Engineer: What is the target, and what does its site look like?

Analyst: It is the core domain of a ClpS adaptor protein from a flowering plant. ClpS proteins hand other proteins to the Clp protease for degradation. The site mixes greasy and charged surface. Leu16, Ile18 and Met56 form a nonpolar patch, with His54 and Glu50 to one side and Arg14, Glu84 and Asp86 close by.

Engineer: Here are the sequences, each numbered straight along the chain rather than by an antibody scheme.
Target: MKDKRGTGSGDSYRVLLIDDTRHSEKLVAKVLPQVVPSVTPDDARKLFHESREHGMAIVIVTVKEHAEFYAQMMVRGGLRSTIEPDSSTL
Starting binder, a nanobody: QVQLQESGGGLVQAGGSLRLSCAGSGRISSFGNVAWFRQAPGKEREFVSSIFMYNDIIVYRDSVKGRFTIARDNAANAVYLQMNSLKPEDTAVYYCAARESRRIPQYWGQGTQVTVSS

This is the structural model for those sequences.
Amino acid sequence: MKDKRGTGSGDSYRVLLIDDTRHSEKLVAKVLPQVVPSVTPDDARKLFHESREHGMAIVIVTVKEHAEFYAQMMVRGGLRSTIEPDSSTL
Amino acid sequence: QVQLQESGGGLVQAGGSLRLSCAGSGRISSFGNVAWFRQAPGKEREFVSSIFMYNDIIVYRDSVKGRFTIARDNAANAVYLQMNSLKPEDTAVYYCAARESRRIPQYWGQGTQVTVSS
Repeated sequence: MKDKRGTGSGDSYRVLLIDDTRHSEKLVAKVLPQVVPSVTPDDARKLFHESREHGMAIVIVTVKEHAEFYAQMMVRGGLRSTIEPDSSTL
Repeated sequence: QVQLQESGGGLVQAGGSLRLSCAGSGRISSFGNVAWFRQAPGKEREFVSSIFMYNDIIVYRDSVKGRFTIARDNAANAVYLQMNSLKPEDTAVYYCAARESRRIPQYWGQGTQVTVSS
């Protein structure tokens, strides 16, 4: 079940865009690509609409330190963000 | 396999209250997110509220903020939606949904009817 080598699915975290009334398509399309270079403005617009429809959207999945950095930069850019583990360990 | 079941719906007068429950056959706390959606006749299903199990972040649709409260009870293996100050526009079938690793909810309950009469 668990691997002590410090690798595996438990090392991956989702960076989330959490729906918020302060968000707009324009703001998200500006900020997300600045924070996460692999996200295009078109991707960001889709993620905004997904977050509006479902309360959240997954922006990227990465290692914890990078996920924390991305979430912090999203917050500084005016977006509501958090991280969560990508998989269950149960 | 997780199965979700909603309960607590019914007919209520405007201004009244109802509490919806979402129970699962598996551990609800193991999901990343549990959410409530609703669908009125002739309209698309819309998001109502959700709770993130990792850090207890809660999201509400603007139109229900301040009137609805989502909460979880791990001992009861349930998520609740307390609905106060109900309005006729809250009339809908309410669905509990759970998401693990995918962008959209993977598991849905069958729904519970909420009818608010004026």
How does the starting binder sit on that site?

Analyst: In the model, the binder's Phe52 in CDR2 covers the nonpolar patch, while its Tyr54 lies on the target's Glu84 and Pro85. In CDR3, Arg99 forms a salt bridge with Glu84, Arg103 forms one with Glu50, and Ile104 rests on His54. Structures and binding effects alike are computed, not measured, so whether any of these designs really binds is unknown.

Engineer: The first round changes CDR3 of the binder: Ser101Gly. Describe its predicted binding consequence.

Analyst: Improvement, and a large one by prediction, so Ser101Gly is carried forward. Ser101 only grazes the target's Arg14, Ile58 and Asp86. Gly101 forms a backbone-to-backbone hydrogen bond with Leu90, and the neighbouring Arg102 now lies against Arg14 and Ile58. A likely reason is that glycine, with no side chain, lets the loop come closer.

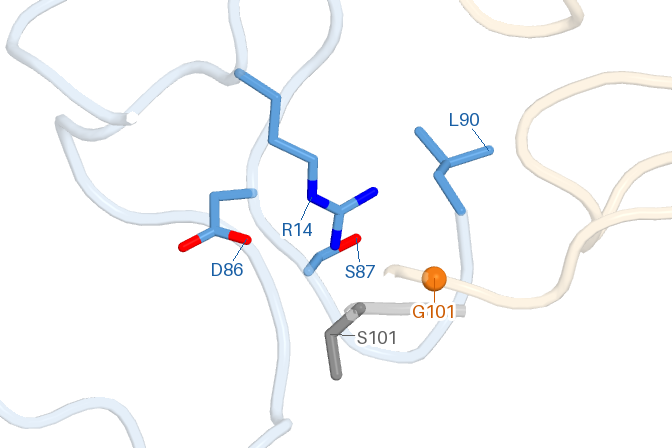
Close-up of Ser101Gly, with the old side chain in gray, the new residue in orange and the target's Arg14, Asp86, Ser87 and Leu90 in blue. Dashes in these pictures mark polar contacts in a single prediction; the description keeps to bonds found in a majority of the models.

Engineer: Next come two CDR3 changes together, Glu100Asp and Ile104Tyr. What consequence do they have for predicted binding?

Analyst: Binding is predicted to become much weaker, so the current lead stays. Glu100 has only slight contact with Ser88 and Leu90, and Asp100 has no steady contact at all. Tyr104 still covers His54, as Ile104 did, and Arg103 gains a salt bridge with Glu50. However, Arg99 loses Met56 and Arg102 loses its packing on Arg14. Those losses may outweigh the gains, but the pair can't be split to say which change is responsible.

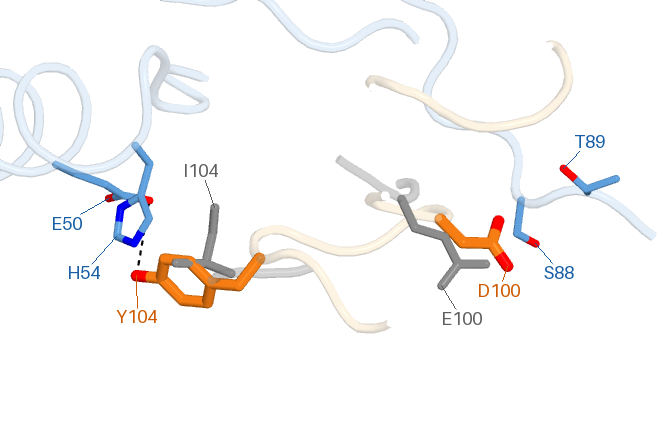
Close-up of Ile104Tyr and Glu100Asp near the target's Glu50, His54, Ser88 and Thr89.

Engineer: This round moves to CDR1, with Ser30Val. Is it predicted to weaken the interaction with the target?

Analyst: No, the interaction is predicted to be essentially unaffected, and the change is not kept. Ser30 sits at the rim, lightly touching Thr89 and Leu90, and Val30 lightly touches Leu90 alone. With so little contact either way, swapping a small polar side chain for a nonpolar one probably has little to act on.

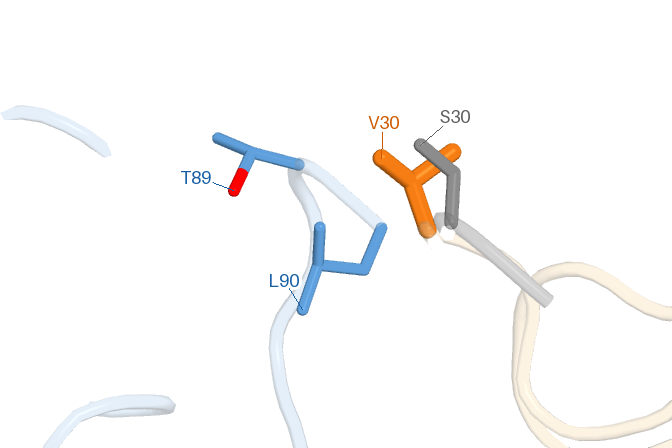
Close-up of Ser30Val beside the target's Thr89 and Leu90.

Engineer: Back to the glycine in CDR3, with Gly101Asn. Is it predicted to bind less well than the current lead?

Analyst: Yes, the predicted binding is much weaker, and the lead is unchanged. Gly101 holds Leu90 through its backbone. With Asn101 the model settles on no reliable pose, so there are no new contacts to interpret. The added side chain may simply take up room that the loop needs.

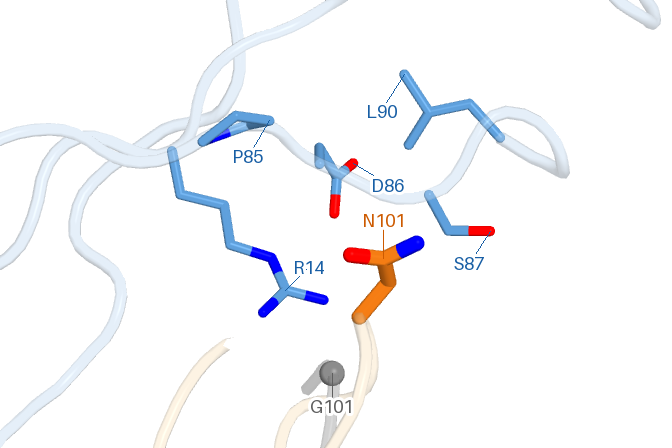
Close-up of Gly101Asn near the target's Arg14, Pro85, Asp86, Ser87 and Leu90.

Engineer: Now a pair, Tyr54Arg in CDR2 with Ile104Glu in CDR3. Is the binder predicted to bind better or worse?

Analyst: Much worse, according to the prediction, and neither change is kept. In the lead, Tyr54 covers Glu84 and Pro85, and Ile104 covers His54. The double variant gives no trustworthy pose. Both changes replace a packing side chain with a charged one, which may cost contact, but nothing here separates the two.

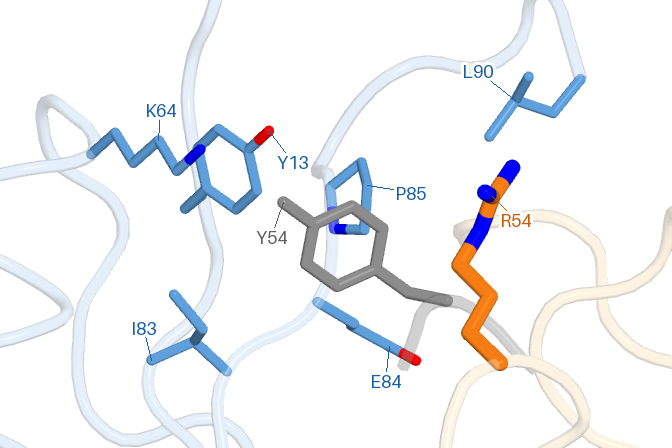
Close-up of Tyr54Arg near the target's Tyr13, Lys64, Ile83, Glu84, Pro85 and Leu90.

Engineer: Position 101 again, this time with a nonpolar side chain: Gly101Val. A verdict on the predicted consequence?

Analyst: Decline, and a large one by prediction, so glycine stays. The backbone bond to Leu90 is again what is at stake, and again the variant yields no dependable pose. Valine is nonpolar where asparagine is polar, so bulk looks a likelier problem than polarity, though that is an inference.

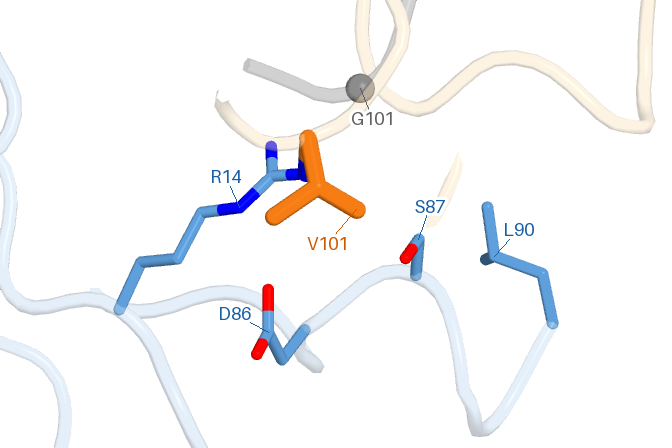
Close-up of Gly101Val near the target's Arg14, Asp86, Ser87 and Leu90.

Engineer: Next door is Arg102, and the change is Arg102Tyr. What does it do to predicted binding?

Analyst: Binding is predicted to become much weaker, and arginine remains in the lead. Arg102 forms a salt bridge with the target's Asp86 and lies along Arg14 and Ile58, despite sharing a positive charge with Arg14. Tyr102 keeps only a slight touch on Arg14. Phe52 picks up some contact with Glu84, but an uncharged tyrosine cannot replace the salt bridge, which probably accounts for much of the loss.

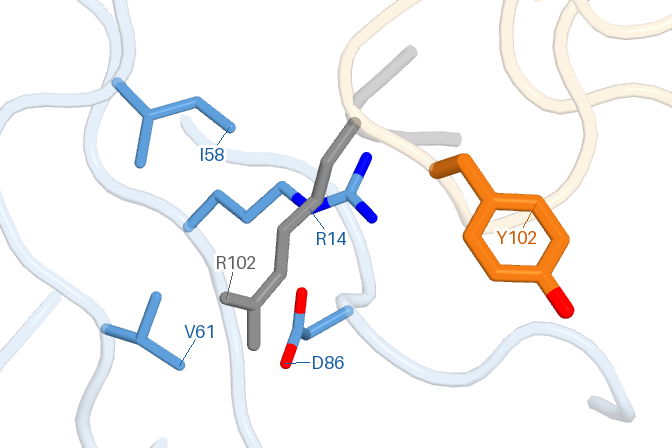
Close-up of Arg102Tyr near the target's Arg14, Ile58, Val61 and Asp86.

Engineer: In CDR2, the change is Val59Glu. Is it predicted to weaken the interaction?

Analyst: Yes, it is predicted to weaken it greatly, so valine stays. Val59 rests against Ile18, one nonpolar side chain on another. No reliable pose emerges for Glu59, so its contacts are unknown. A negative charge is probably a poor replacement beside Ile18.

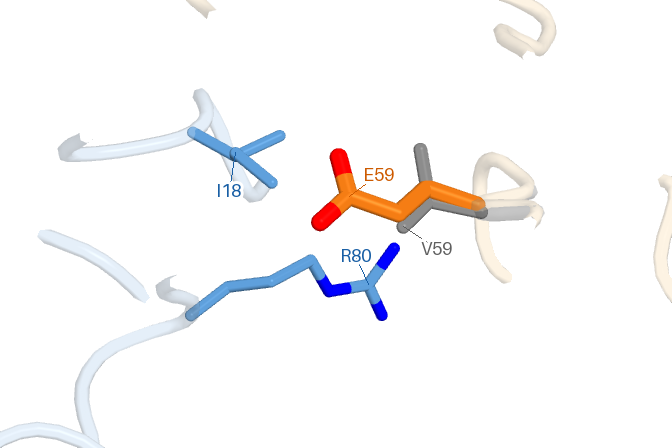
Close-up of Val59Glu, laid onto the earlier design's pose, near the target's Ile18 and Arg80.

Engineer: This round goes to the end of CDR3, with Pro105Tyr. Is it expected to bind less well than the current lead?

Analyst: No, better binding is expected, by a plain margin, and Pro105Tyr joins Ser101Gly in the lead. Pro105 only brushes His54. Tyr105 packs against it, and its side chain also hydrogen-bonds to that residue's backbone. Phe37 in the framework gives up its own contact with His54. Tyrosine offers both an aromatic ring and a polar group, which probably explains the gain.

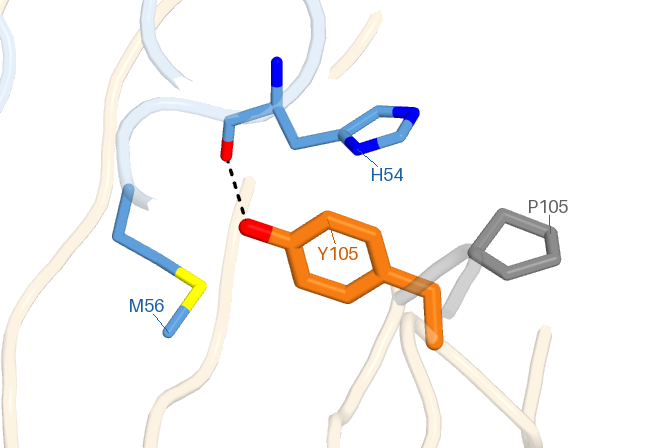
Close-up of Pro105Tyr near the target's His54 and Met56.

Engineer: Now Gly32Ser in CDR1 together with Ile104Tyr in CDR3, which appeared earlier alongside Glu100Asp. Is predicted binding better or worse?

Analyst: Better, by a plain margin in the prediction, and both changes are carried forward. Gly32 hardly meets Glu84, while Ser32 hydrogen-bonds to Arg14. Ile104 covers His54, while Tyr104 covers His54, Glu50 and Met56 and hydrogen-bonds to Glu50. Gly101 also gains a backbone hydrogen bond to Arg14. Both new side chains bring polar groups to charged target residues, which may help, but how much each contributes is unresolved.

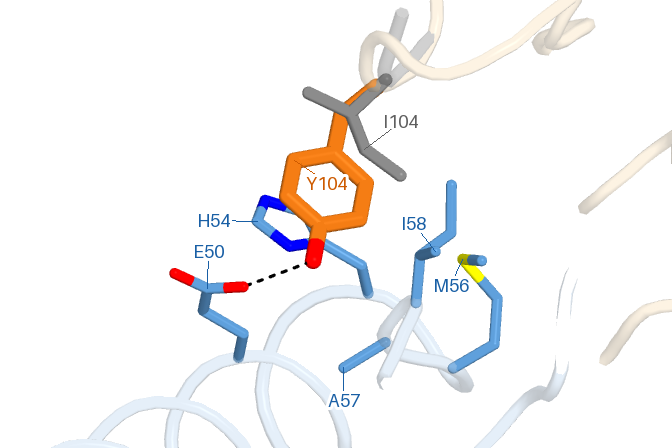
Close-up of Ile104Tyr near the target's Glu50, His54, Met56, Ala57 and Ile58.

Engineer: Taking the new tyrosine at 105, the change is Tyr105Phe. Describe the predicted consequence.

Analyst: Decline, of plain size by prediction, so tyrosine is kept. Phe105 still packs on His54 but loses the hydrogen bond to its backbone. Phenylalanine is essentially tyrosine without the hydroxyl, so the missing bond is the likeliest cause.

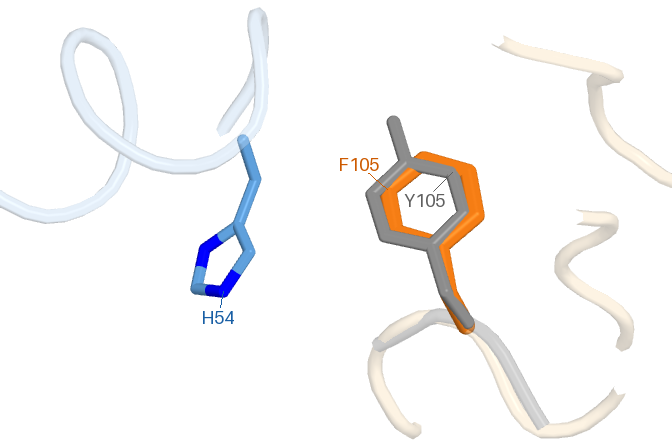
Close-up of Tyr105Phe beside the target's His54.

Engineer: Position 30 returns with a charged residue, Ser30Asp. What is the predicted consequence for binding?

Analyst: None to speak of; predicted binding is about the same, and the lead stands. Ser30 just reaches Leu90, and Asp30 makes no steady contact. As with valine here, there is probably too little contact for the side chain's character to matter.

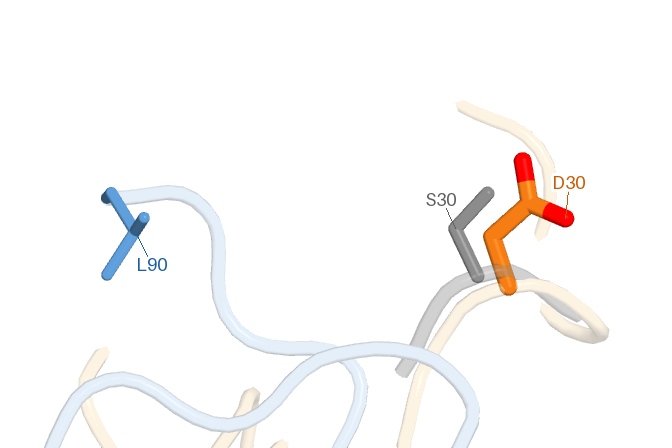
Close-up of Ser30Asp near the target's Leu90.

Engineer: Tyr54 is next, with a larger aromatic: Tyr54Trp. Is that predicted to weaken the interaction?

Analyst: Yes, it is predicted to, by a plain margin, so tyrosine stays. Trp54 still covers Ile83, Glu84 and Pro85, so its own contacts don't explain the loss. The difference lies elsewhere: Arg102 no longer packs on Arg14 or Ile58, although Arg103 gains a salt bridge with Glu50 and a backbone hydrogen bond to His54. Tryptophan's extra size may disturb the arrangement indirectly.

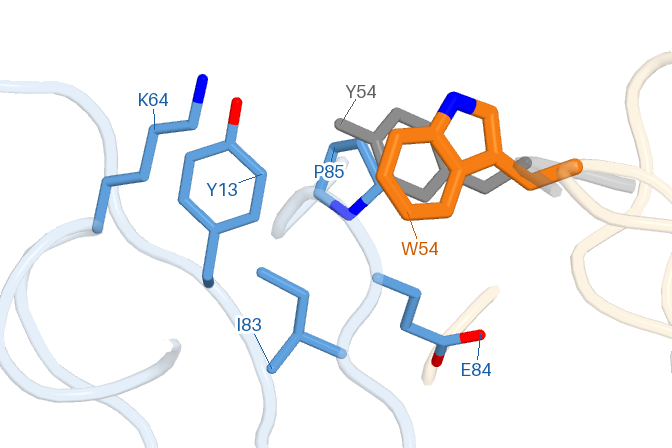
Close-up of Tyr54Trp near the target's Tyr13, Lys64, Ile83, Glu84 and Pro85.

Engineer: Another pair: Ser32Glu in CDR1 and Val59Ala in CDR2. Is this variant predicted to bind less well than the lead?

Analyst: Yes, the predicted binding is much weaker, and neither change is adopted. In the lead, Ser32 hydrogen-bonds to Arg14 and Val59 packs on Asp19. The variant has no reliable pose to show what replaces them. A glutamate might be expected to suit the positive Arg14, so simple charge pairing doesn't explain the result, and the two changes can't be told apart.

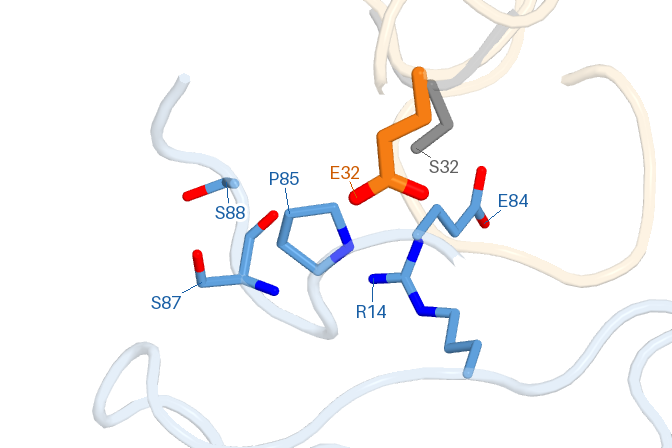
Close-up of Ser32Glu, laid onto the earlier design's pose, near the target's Arg14, Glu84, Pro85, Ser87 and Ser88.

Engineer: Arg99 in CDR3 hasn't been touched yet. With Arg99His, is the binder predicted to bind better or worse?

Analyst: Worse, and by a large margin in the prediction, so arginine is retained. Arg99 pairs with Glu84 in a salt bridge and packs on Met56, even with Arg14's like charge close by. No confident placement is found for His99. Histidine is shorter and mostly uncharged at neutral pH, so it is probably a weaker partner for Glu84.

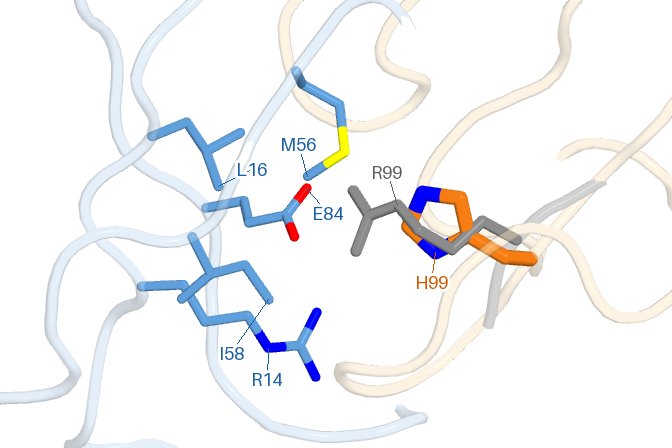
Close-up of Arg99His, laid onto the earlier design's pose, near the target's Arg14, Leu16, Met56, Ile58 and Glu84.

Engineer: Two neighbours change together here, Glu100Lys and Gly101Gln. A verdict on the prediction?

Analyst: Decline, again large by prediction, and the lead is unchanged. Glu100 barely meets Ser88, and Lys100 finds no steady partner. Gln101 keeps the backbone hydrogen bond to Arg14 and adds a hydrogen bond to Ser87, while Arg103 gains a salt bridge with Glu50. Against that, Ser32 loses its hydrogen bond to Arg14, and Arg102 no longer packs there. Weaker contact around Arg14 may be the cause, but the blame can't be divided between the two changes.

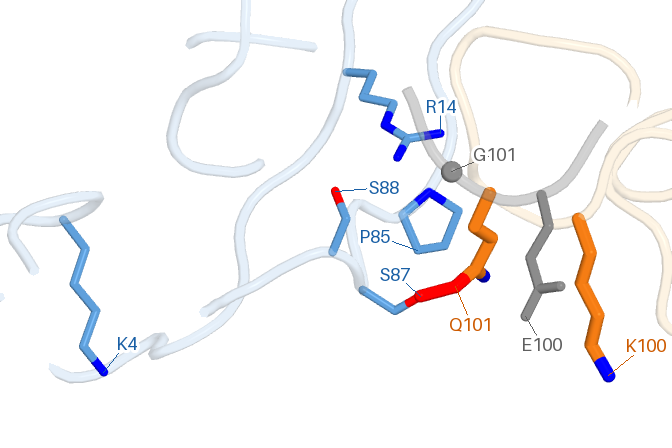
Close-up of Gly101Gln and Glu100Lys near the target's Lys4, Arg14, Pro85, Ser87 and Ser88.

Engineer: Val59Glu comes back, now on the improved lead. What consequence is predicted this time?

Analyst: Binding is again predicted to become much weaker, so Val59 stays. It packs on Asp19 in this lead. Glu59 hydrogen-bonds to Ser12 instead, and the whole pose shifts. A negative side chain is probably unwelcome beside the negative Asp19, and the new bond doesn't make up for the change.

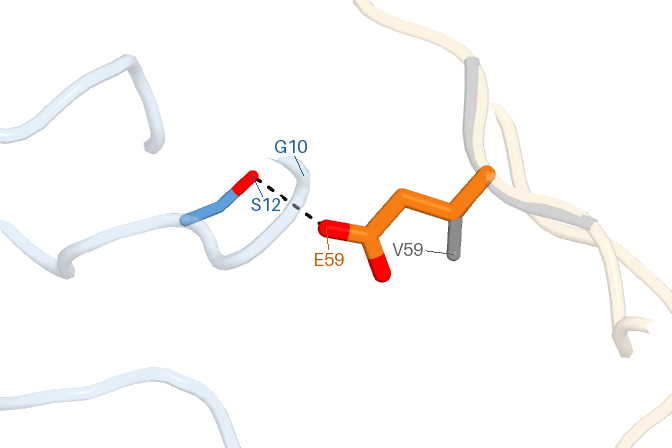
Close-up of Val59Glu, with the old binder laid onto the new pose, near the target's Gly10 and Ser12.

Engineer: Phe52 sits on the nonpolar patch, and the change is Phe52Ile. Is it predicted to weaken the interaction?

Analyst: No, the interaction is predicted to be essentially unaffected, and phenylalanine stays. Phe52 packs on Leu16, Ile18 and Met56, whereas the smaller Ile52 touches them only lightly, along with Glu84. Ile57 now packs on Ile18, which may offset the lost contact.

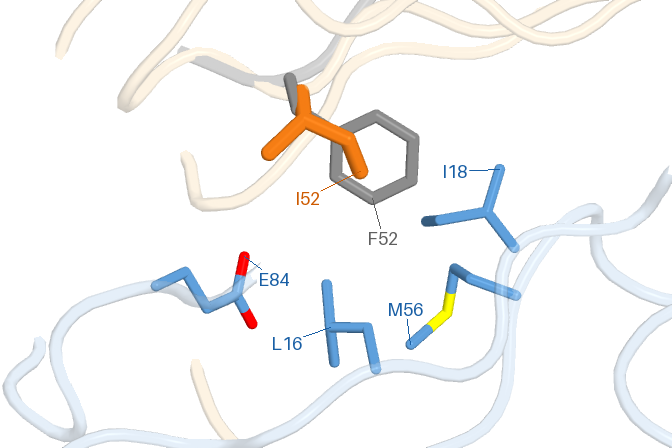
Close-up of Phe52Ile near the target's Leu16, Ile18, Met56 and Glu84.

Engineer: Also in CDR2, Ile58Met. Is it predicted to bind less well than the lead?

Analyst: No, comparable binding is predicted, and isoleucine remains. Residue 58 holds Arg80 through a backbone hydrogen bond, and that bond is present with either side chain. Since the backbone makes it, exchanging one nonpolar side chain for another probably matters little.

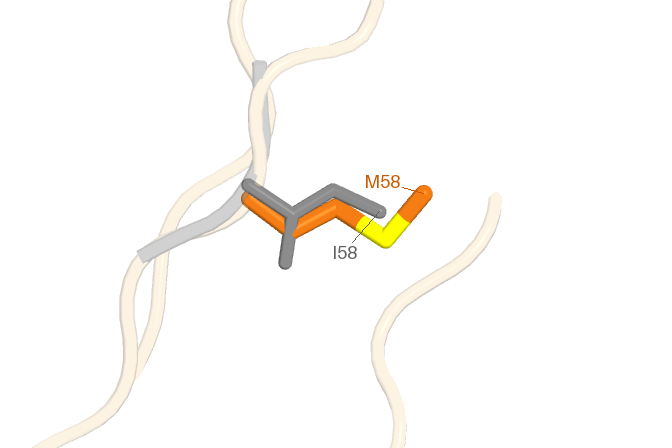
Close-up of Ile58Met, where no target residue is close enough to be drawn.

Engineer: So which design finishes best?

Analyst: The current lead does, carrying Gly32Ser, Ser101Gly, Ile104Tyr and Pro105Tyr. It is predicted to bind far better than the starting binder, and its modelled interface is a confident one.
Final binder: QVQLQESGGGLVQAGGSLRLSCAGSGRISSFSNVAWFRQAPGKEREFVSSIFMYNDIIVYRDSVKGRFTIARDNAANAVYLQMNSLKPEDTAVYYCAAREGRRYYQYWGQGTQVTVSS

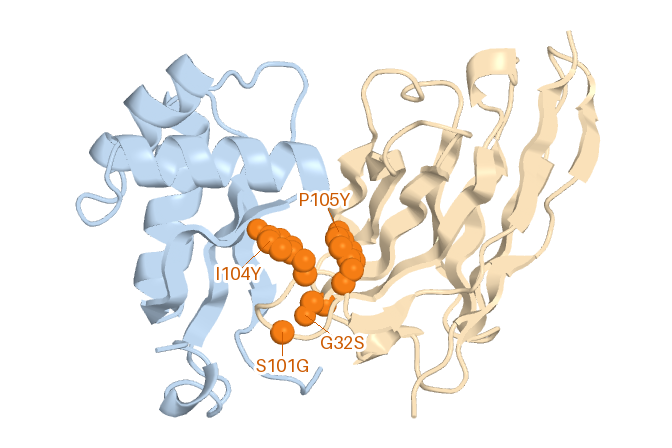
The whole final complex, with the target in pale blue, the binder in pale orange and the side chains that differ from the start as orange spheres.

Engineer: What does this target want from a binder?

Analyst: The predictions favor a CDR3 that carries most of the specific contacts. Positions 99 and 102 call for arginine, to pair with the target's Glu84 and Asp86; histidine at 99 and tyrosine at 102 both fare much worse. Position 101 favors glycine. Serine, asparagine and valine are all predicted to be much poorer there, and glutamine fails too, though only alongside Lys100.

At 105, facing His54, tyrosine is preferred to proline and phenylalanine, which points to a side chain that can both pack and hydrogen-bond. Tyrosine at 104 looks useful against Glu50, His54 and Met56, but with less certainty: it does well with Ser32 and badly with Asp100, and is never tried alone. Ser32 carries the same doubt.

Engineer: And CDR2?

Analyst: Tyrosine at 54 is favored over tryptophan on Ile83, Glu84 and Pro85; arginine there is tried only with Glu104. Position 59 favors valine and rejects glutamate on two different leads, while alanine is tried only with Glu32. Position 52 needs something nonpolar over Leu16, Ile18 and Met56, with phenylalanine and isoleucine about equal. Position 58 accepts isoleucine or methionine, and position 30 in CDR1 is tolerant.

What the predictions say to avoid, then, is any side chain at 101, the loss of either arginine, and a negative charge at 59. Phe47, Asn55 and Asp62 also touch the target in the final model, but they are never varied, so their importance remains open.